Reshaping a nanobody against a metal-sulfur cluster assembly factor

The target was a metal-sulfur cluster assembly factor from a Dehalococcoidia bacterium, possibly a single domain of the protein. Its site combined a loop bearing aromatic and acidic side chains with neighboring helices, one of them rich in leucine. All structures and binding outcomes described here were computed, and none came from an assay.

Target sequence: MEEITKEELVEVIRAQLQDVYDPEFGFNIIELGLVYDIQVNDGVAEITMTFTTPFCPYGPALIEQTRLKVLEIPEITDVKVNITFDPPWDPRVHASEDVKLLLGMTGITSLLAGGGEDLD

Starting nanobody sequence: QVQLQESGGGLVQAGGSLRLSCAASGRTDGIAAFGWFRQAPGTEREFVAAILSINDRTYYADSVKGRFTISIDKAKNTVYLQMNSLKPEDTAVYYCAAFVQRRGRPLRVYWGQGTQVTVSS

Computed backbone of the complex, before any changes:
Amino acid sequence: MEEITKEELVEVIRAQLQDVYDPEFGFNIIELGLVYDIQVNDGVAEITMTFTTPFCPYGPALIEQTRLKVLEIPEITDVKVNITFDPPWDPRVHASEDVKLLLGMTGITSLLAGGGEDLD
Amino acid sequence: QVQLQESGGGLVQAGGSLRLSCAASGRTDGIAAFGWFRQAPGTEREFVAAILSINDRTYYADSVKGRFTISIDKAKNTVYLQMNSLKPEDTAVYYCAAFVQRRGRPLRVYWGQGTQVTVSS
Repeated sequence: MEEITKEELVEVIRAQLQDVYDPEFGFNIIELGLVYDIQVNDGVAEITMTFTTPFCPYGPALIEQTRLKVLEIPEITDVKVNITFDPPWDPRVHASEDVKLLLGMTGITSLLAGGGEDLD
Repeated sequence: QVQLQESGGGLVQAGGSLRLSCAASGRTDGIAAFGWFRQAPGTEREFVAAILSINDRTYYADSVKGRFTISIDKAKNTVYLQMNSLKPEDTAVYYCAAFVQRRGRPLRVYWGQGTQVTVSS
């Protein structure tokens, strides 16, 4: 019936990942900029992602939630989640503008207060 | 759509206290965080404080740490900012923001209209 292109399937995967939430911040892993790459070949999705900190006690649960959420997609038969810290996650670069605003890292006001909030 | 209404601003002497409130109405499902921001004339709007709905973790600008406390009444979708030991430098319009995250949708920020806080020396 429908023939989903690789590019369309990647976008479906990205949309699904907006329902995977980081338990420390409560924002989804896409908004936080934790997903570095999405590849799909022959029904196998390969997700390259990171954590907000190298020592993340929620890491295994986040990996499993990511895998299960992507497996909800009928065209996906297997999911591989690769964790990397290269580059290290930097919310000032990787997070969405709205997440940056909340955490005081954008240019709206935090730097003008003479010592804005750092993420760490 | 979320609508935010701030209240509690006013004129106060240095060293005094004020408590700001921000009531969220409309489609309030999916509010992941509330924030308080402020803007003095001729400056950019700056972050003051935030609270995350998932775990009540709070964040503060360095200039207000120890003096301001953000809190939330989740049943009323209302966030508060208790401002103690106020300084003339705290004079600004204070804005409430709600960070809304719904299933399958990008994060959206809604702003209130602001409430004036004036701290006299």

Residues are numbered sequentially along each chain, without an antibody numbering scheme. In the starting model, the binder's CDR2 lay along the target's loop from Pro23 to Gly26, CDR1 and CDR3 met at the target's Phe27, and framework aromatics covered the target's Leu101 and Leu102. Each trial altered the best design so far, called the baseline.

The first trial, R103Y in CDR3, raised predicted binding over the starting design. The binder's Arg103 had formed a salt bridge with the target's Asp19, but also sat near the like charge of the target's Lys69. Tyrosine kept the packing against Asp19 and hydrogen bonded to Lys69. Relief of repulsion probably outweighed the loss of the salt bridge and of backbone hydrogen bonds elsewhere in CDR3. R103Y entered the baseline.

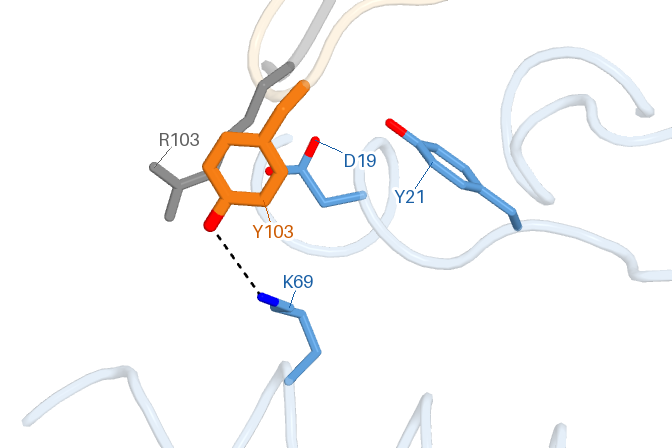
R103Y is shown with the old side chain in gray, the new one in orange, and the target's Asp19, Tyr21 and Lys69 in blue. The close-ups each come from a single predicted structure, whose polar contacts are dashed; the discussion ignores those that don't recur across predictions.

With Y59F in CDR2, the binder was predicted to fall far short of the baseline. Its Tyr59 had only grazed the target's Phe25, yet removing the hydroxyl left no reliable bound model. So faint a contact did not explain the loss, and the substitution was dropped.

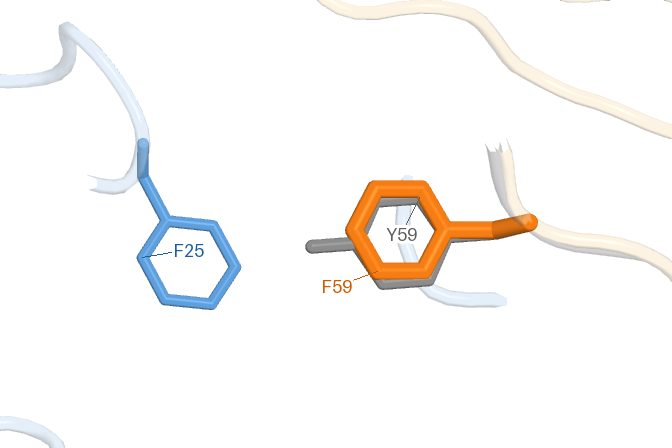
Y59F is overlaid on the earlier pose beside the target's Phe25.

A32S in CDR1 was favorable for modelled binding. Serine rested against the target's Phe27 as alanine had, while the binder's Ala33 and Gln101 gained packing on that ring and Gln101 gained a hydrogen bond to the backbone of the target's Gly26. The benefit may have come from these neighbors settling around a side chain that remained small. A32S was carried forward.

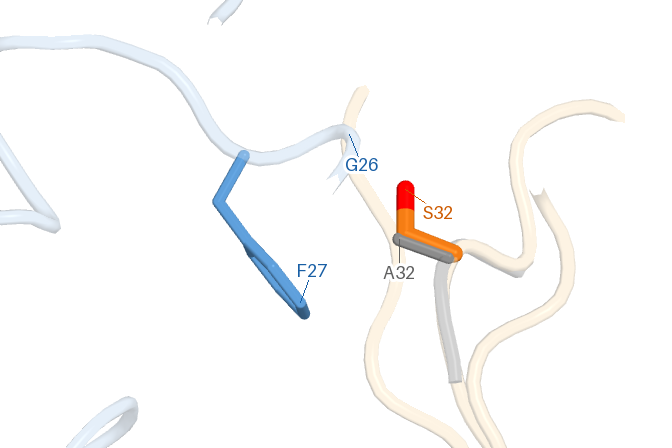
A32S is shown with the target's Gly26 and Phe27.

The variant with L107F in CDR3 had a much lower predicted affinity than the baseline. Phenylalanine touched the same target residues as leucine: Phe27, Glu31 and Asp98. However, the binder's Phe99 lost contact with Phe27, while its Leu52 gained it. The larger, rigid ring may have disturbed the fit around Phe27, so leucine stayed.

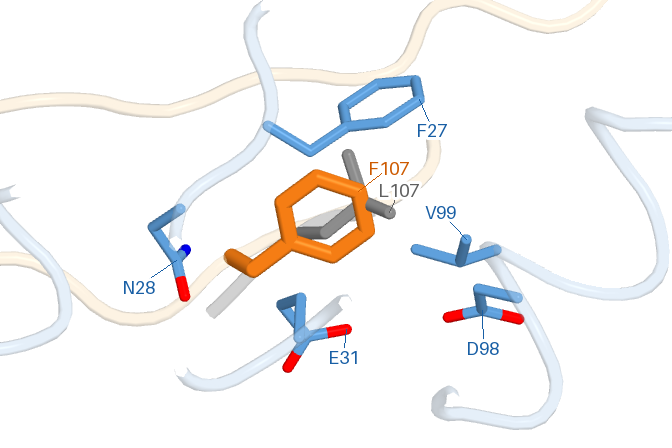
L107F is shown among the target's Phe27, Glu31 and Asp98.

Y59F, tried on the baseline that now included Ser32, sent predicted binding sharply down. Here the binder's Tyr59 had packed against the target's Leu103, but the variant could not be placed with confidence. Phenylalanine should be able to pack against leucine too, so the cause remained unclear. Tyrosine was retained.

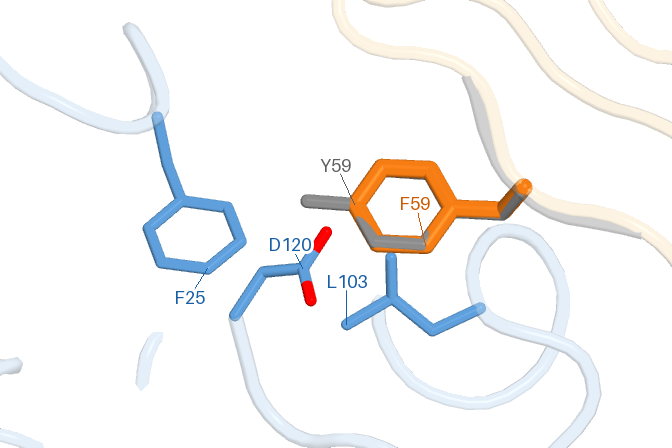
Y59F is overlaid on the earlier pose near the target's Phe25, Leu103 and Asp120.

With I54F/Y103A/L107V, spanning CDR2 and CDR3, the binder was expected to underperform the baseline. Its Phe54 added the target's Glu24 to the loop contacts of isoleucine, but its Ala103 was too short to keep the packing on the target's Asp19 or the hydrogen bond to Lys69. The binder's Val107 traded the target's Asp98 for Val99 and made a backbone hydrogen bond to Glu31. The whole pose shifted, pulling the binder's Ala33 and Phe47 off the target's Leu102. No single substitution could be blamed, and none was kept.

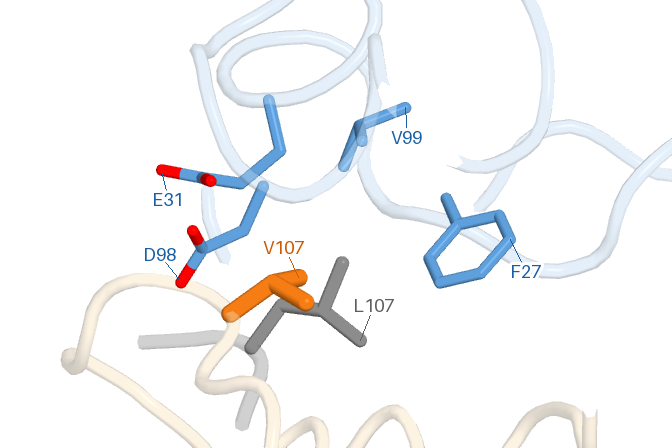
L107V is shown with the target's Phe27, Glu31, Asp98 and Val99.

Y59H was strongly unfavorable in the prediction. It replaced the CDR2 tyrosine lying against the target's Leu103 with a smaller, more polar ring, and no dependable pose emerged. Histidine may be a poorer partner for leucine, although that would not account for the phenylalanine results. The baseline stood.

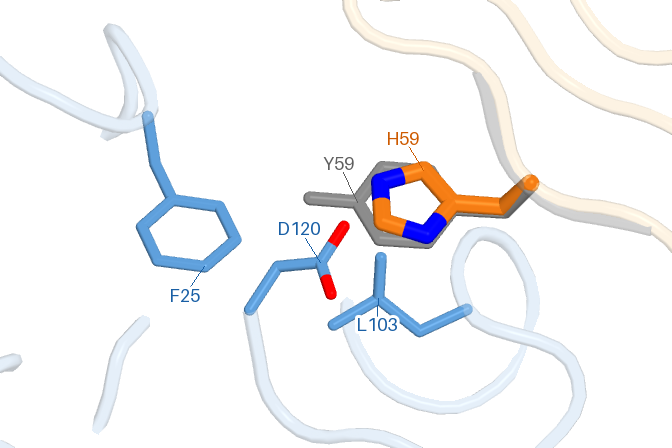
Y59H is overlaid on the earlier pose near the target's Phe25, Leu103 and Asp120.

The S53W/Y59F/R105E variant had a higher computed affinity than the baseline. In CDR2, position 53 made no lasting target contact before or after, and Phe59 packed on the target's Leu103 as tyrosine had. In CDR3, Glu105 brushed the target's Gln18, where arginine had made no stable contact. The binder's Phe47 lost its packing on the target's Leu102. These contacts did not explain the gain, and no substitution could take sole credit. All three were adopted: Y59F, twice damaging alone, was evidently acceptable in this company.

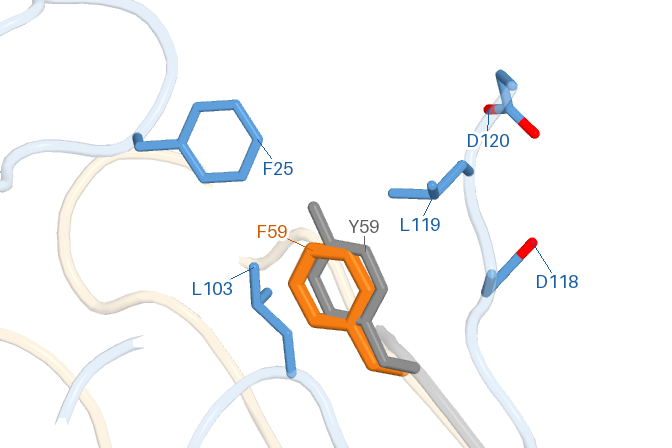
Y59F is shown with the target's Phe25, Leu103 and Asp118 to Asp120.

D29S in CDR1 lowered predicted binding relative to this new baseline. Neither aspartate nor serine held a contact with the target, so any effect was presumably indirect, perhaps through loop shape or overall charge. Aspartate stayed.

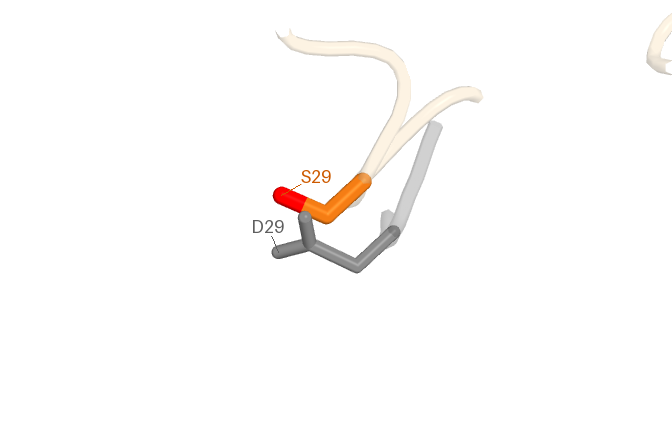
D29S is shown with no target residue near enough to draw.

Carrying V109N in CDR3, the binder was predicted to trail the baseline by a wide margin. Its Val109 had packed against the target's Asp98, and the variant had no trustworthy pose. Asparagine is similar in size but polar, and may have been ill suited to a spot near the target's Leu101. It was rejected.

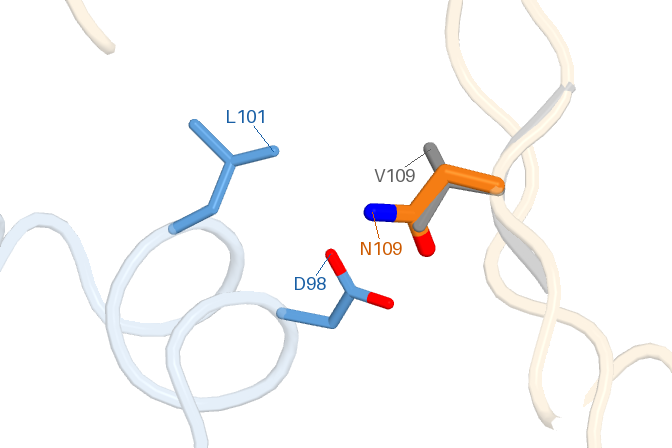
V109N is overlaid on the earlier pose beside the target's Asp98 and Leu101.

R57M/Q101I/G104Y proved highly unfavorable for modelled binding, with no credible complex. The binder's Arg57 in CDR2 had merely skimmed the target's Phe25. In CDR3, however, Gln101 had hydrogen bonded to the target's Asn28 and to the backbone of Gly26 and Asn28, which an isoleucine side chain cannot do. The binder's Gly104 had made a backbone hydrogen bond to the target's Asp19, where tyrosine might not fit. Either CDR3 change could have been responsible, and the set was discarded.

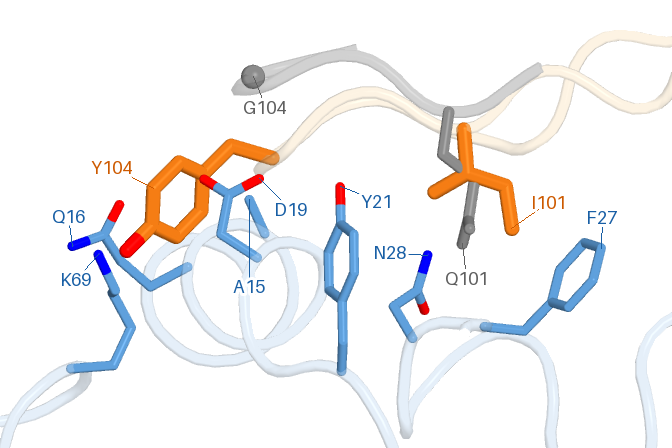
Q101I and G104Y are overlaid on the earlier pose near the target's Asp19, Tyr21, Phe27 and Asn28.

The predicted affinity of the variant with R102S in CDR3 was lower than the baseline's. Arginine had lightly touched the target's Asp19 and Tyr21, whereas serine only grazed Tyr21. A positive charge near Asp19 may have helped even without a salt bridge, and arginine was kept.

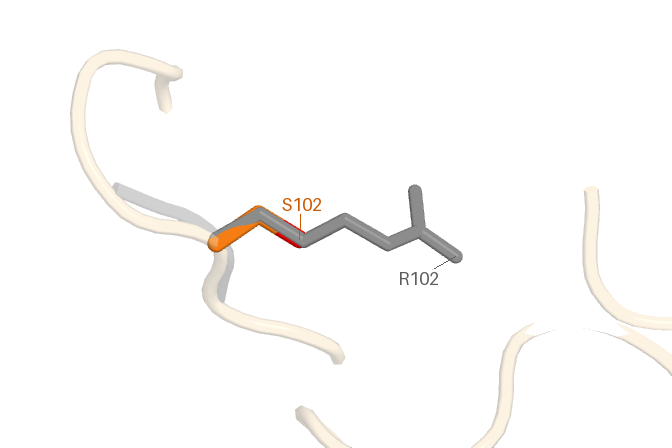
R102S is shown with no target residue close enough to appear.

T58L/F99I/P106M cut predicted binding steeply and left the pose unresolved. The binder's Thr58 in CDR2 had made no persistent contact, and its Pro106 in CDR3 had only brushed the target's Gln18. Its Phe99, in contrast, had bridged the target's Phe27, Leu101 and Leu102. Isoleucine may not have spanned that patch, though losing proline could also have loosened CDR3. None was adopted.

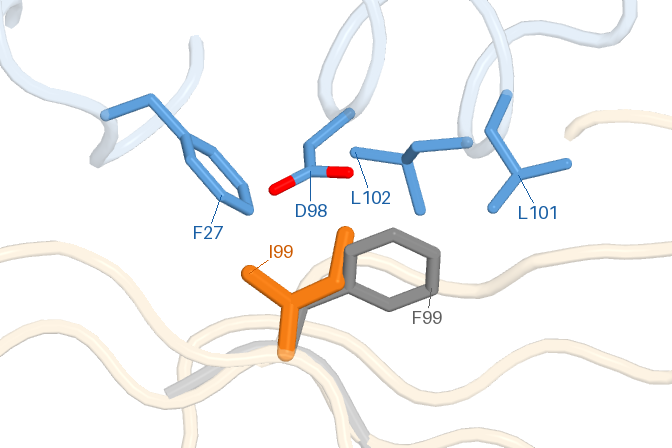
F99I is overlaid on the earlier pose among the target's Phe27, Asp98, Leu101 and Leu102.

With I54K in CDR2, the binder was expected to perform far below the baseline. Isoleucine had packed on the target's Pro23 and Gly26, and the lysine variant found no convincing pose. Despite acidic target residues nearby, this spot seemed to prefer nonpolar packing to a flexible, charged chain. Isoleucine remained.

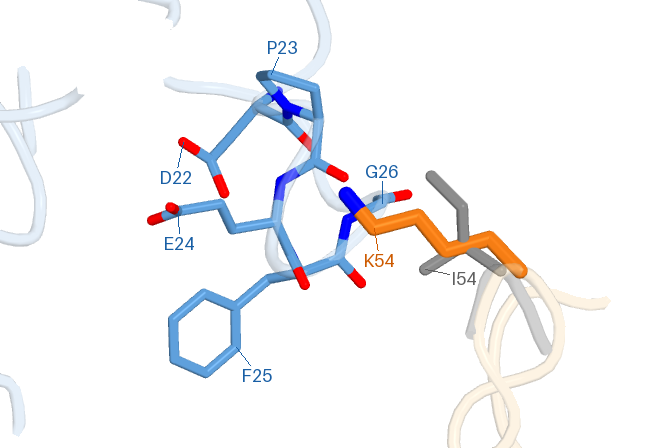
I54K is overlaid on the earlier pose along the target's loop from Asp22 to Gly26.

S32L/F59G/Q101V, touching every CDR, was very unfavorable in the prediction and gave no reliable placement. Leucine added bulk where the binder's Ser32 had met the target's Phe27, glycine removed the ring that lay on the target's Leu103, and valine could not make glutamine's hydrogen bonds to the target's loop. Each was a plausible cause, and the baseline was unchanged.

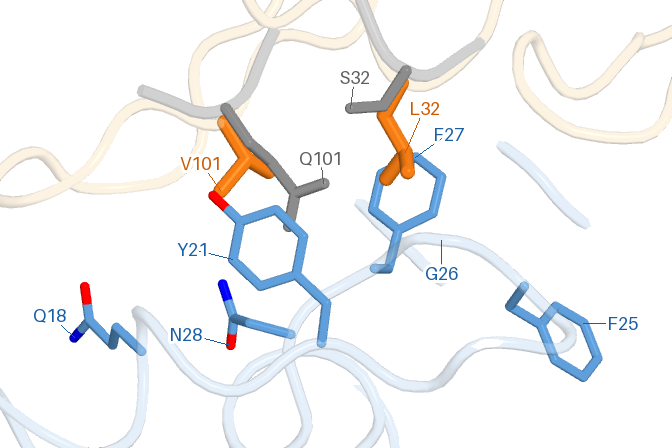
Q101V and S32L are overlaid on the earlier pose near the target's Tyr21, Gly26, Phe27 and Asn28.

The best design overall carried A32S/S53W/Y59F/R103Y/R105E. It was predicted to bind far better than the starting nanobody, with a confidently modelled interface.

Final nanobody sequence: QVQLQESGGGLVQAGGSLRLSCAASGRTDGISAFGWFRQAPGTEREFVAAILWINDRTFYADSVKGRFTISIDKAKNTVYLQMNSLKPEDTAVYYCAAFVQRYGEPLRVYWGQGTQVTVSS

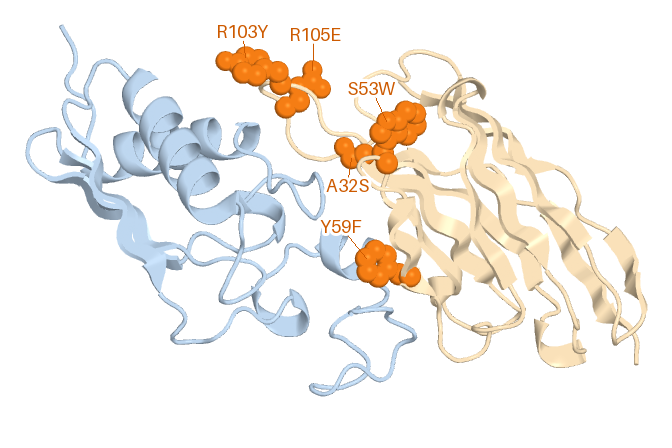
The final complex is shown with the target in pale blue, the binder in pale orange, and side chains that differ from the start as orange spheres.

Against this target, the predictions favored a close fit around its Phe27, supplied by the binder's small Ser32 and Ala33 together with Phe99 and Leu107. They favored aromatic cover for the target's Leu101 to Leu103, from the binder's Phe37, Phe47, Phe59, Phe99 and Trp111, and nonpolar packing from its Ile54 and Val109. The binder's Asn55, Gln101 and Gly104 provided the hydrogen bonds, although none was tested alone. Between the target's Asp19 and Lys69, neutral tyrosine at binder position 103 was preferred to arginine, though its bond to Lys69 was absent from the final model.

The predictions argued against phenylalanine at binder position 107, lysine at 54, asparagine at 109, serine at 29 or 102, and combinations that removed Gln101 or Phe99. They supported phenylalanine at position 59 only alongside Trp53 and Glu105, so those substitutions are best treated as a set.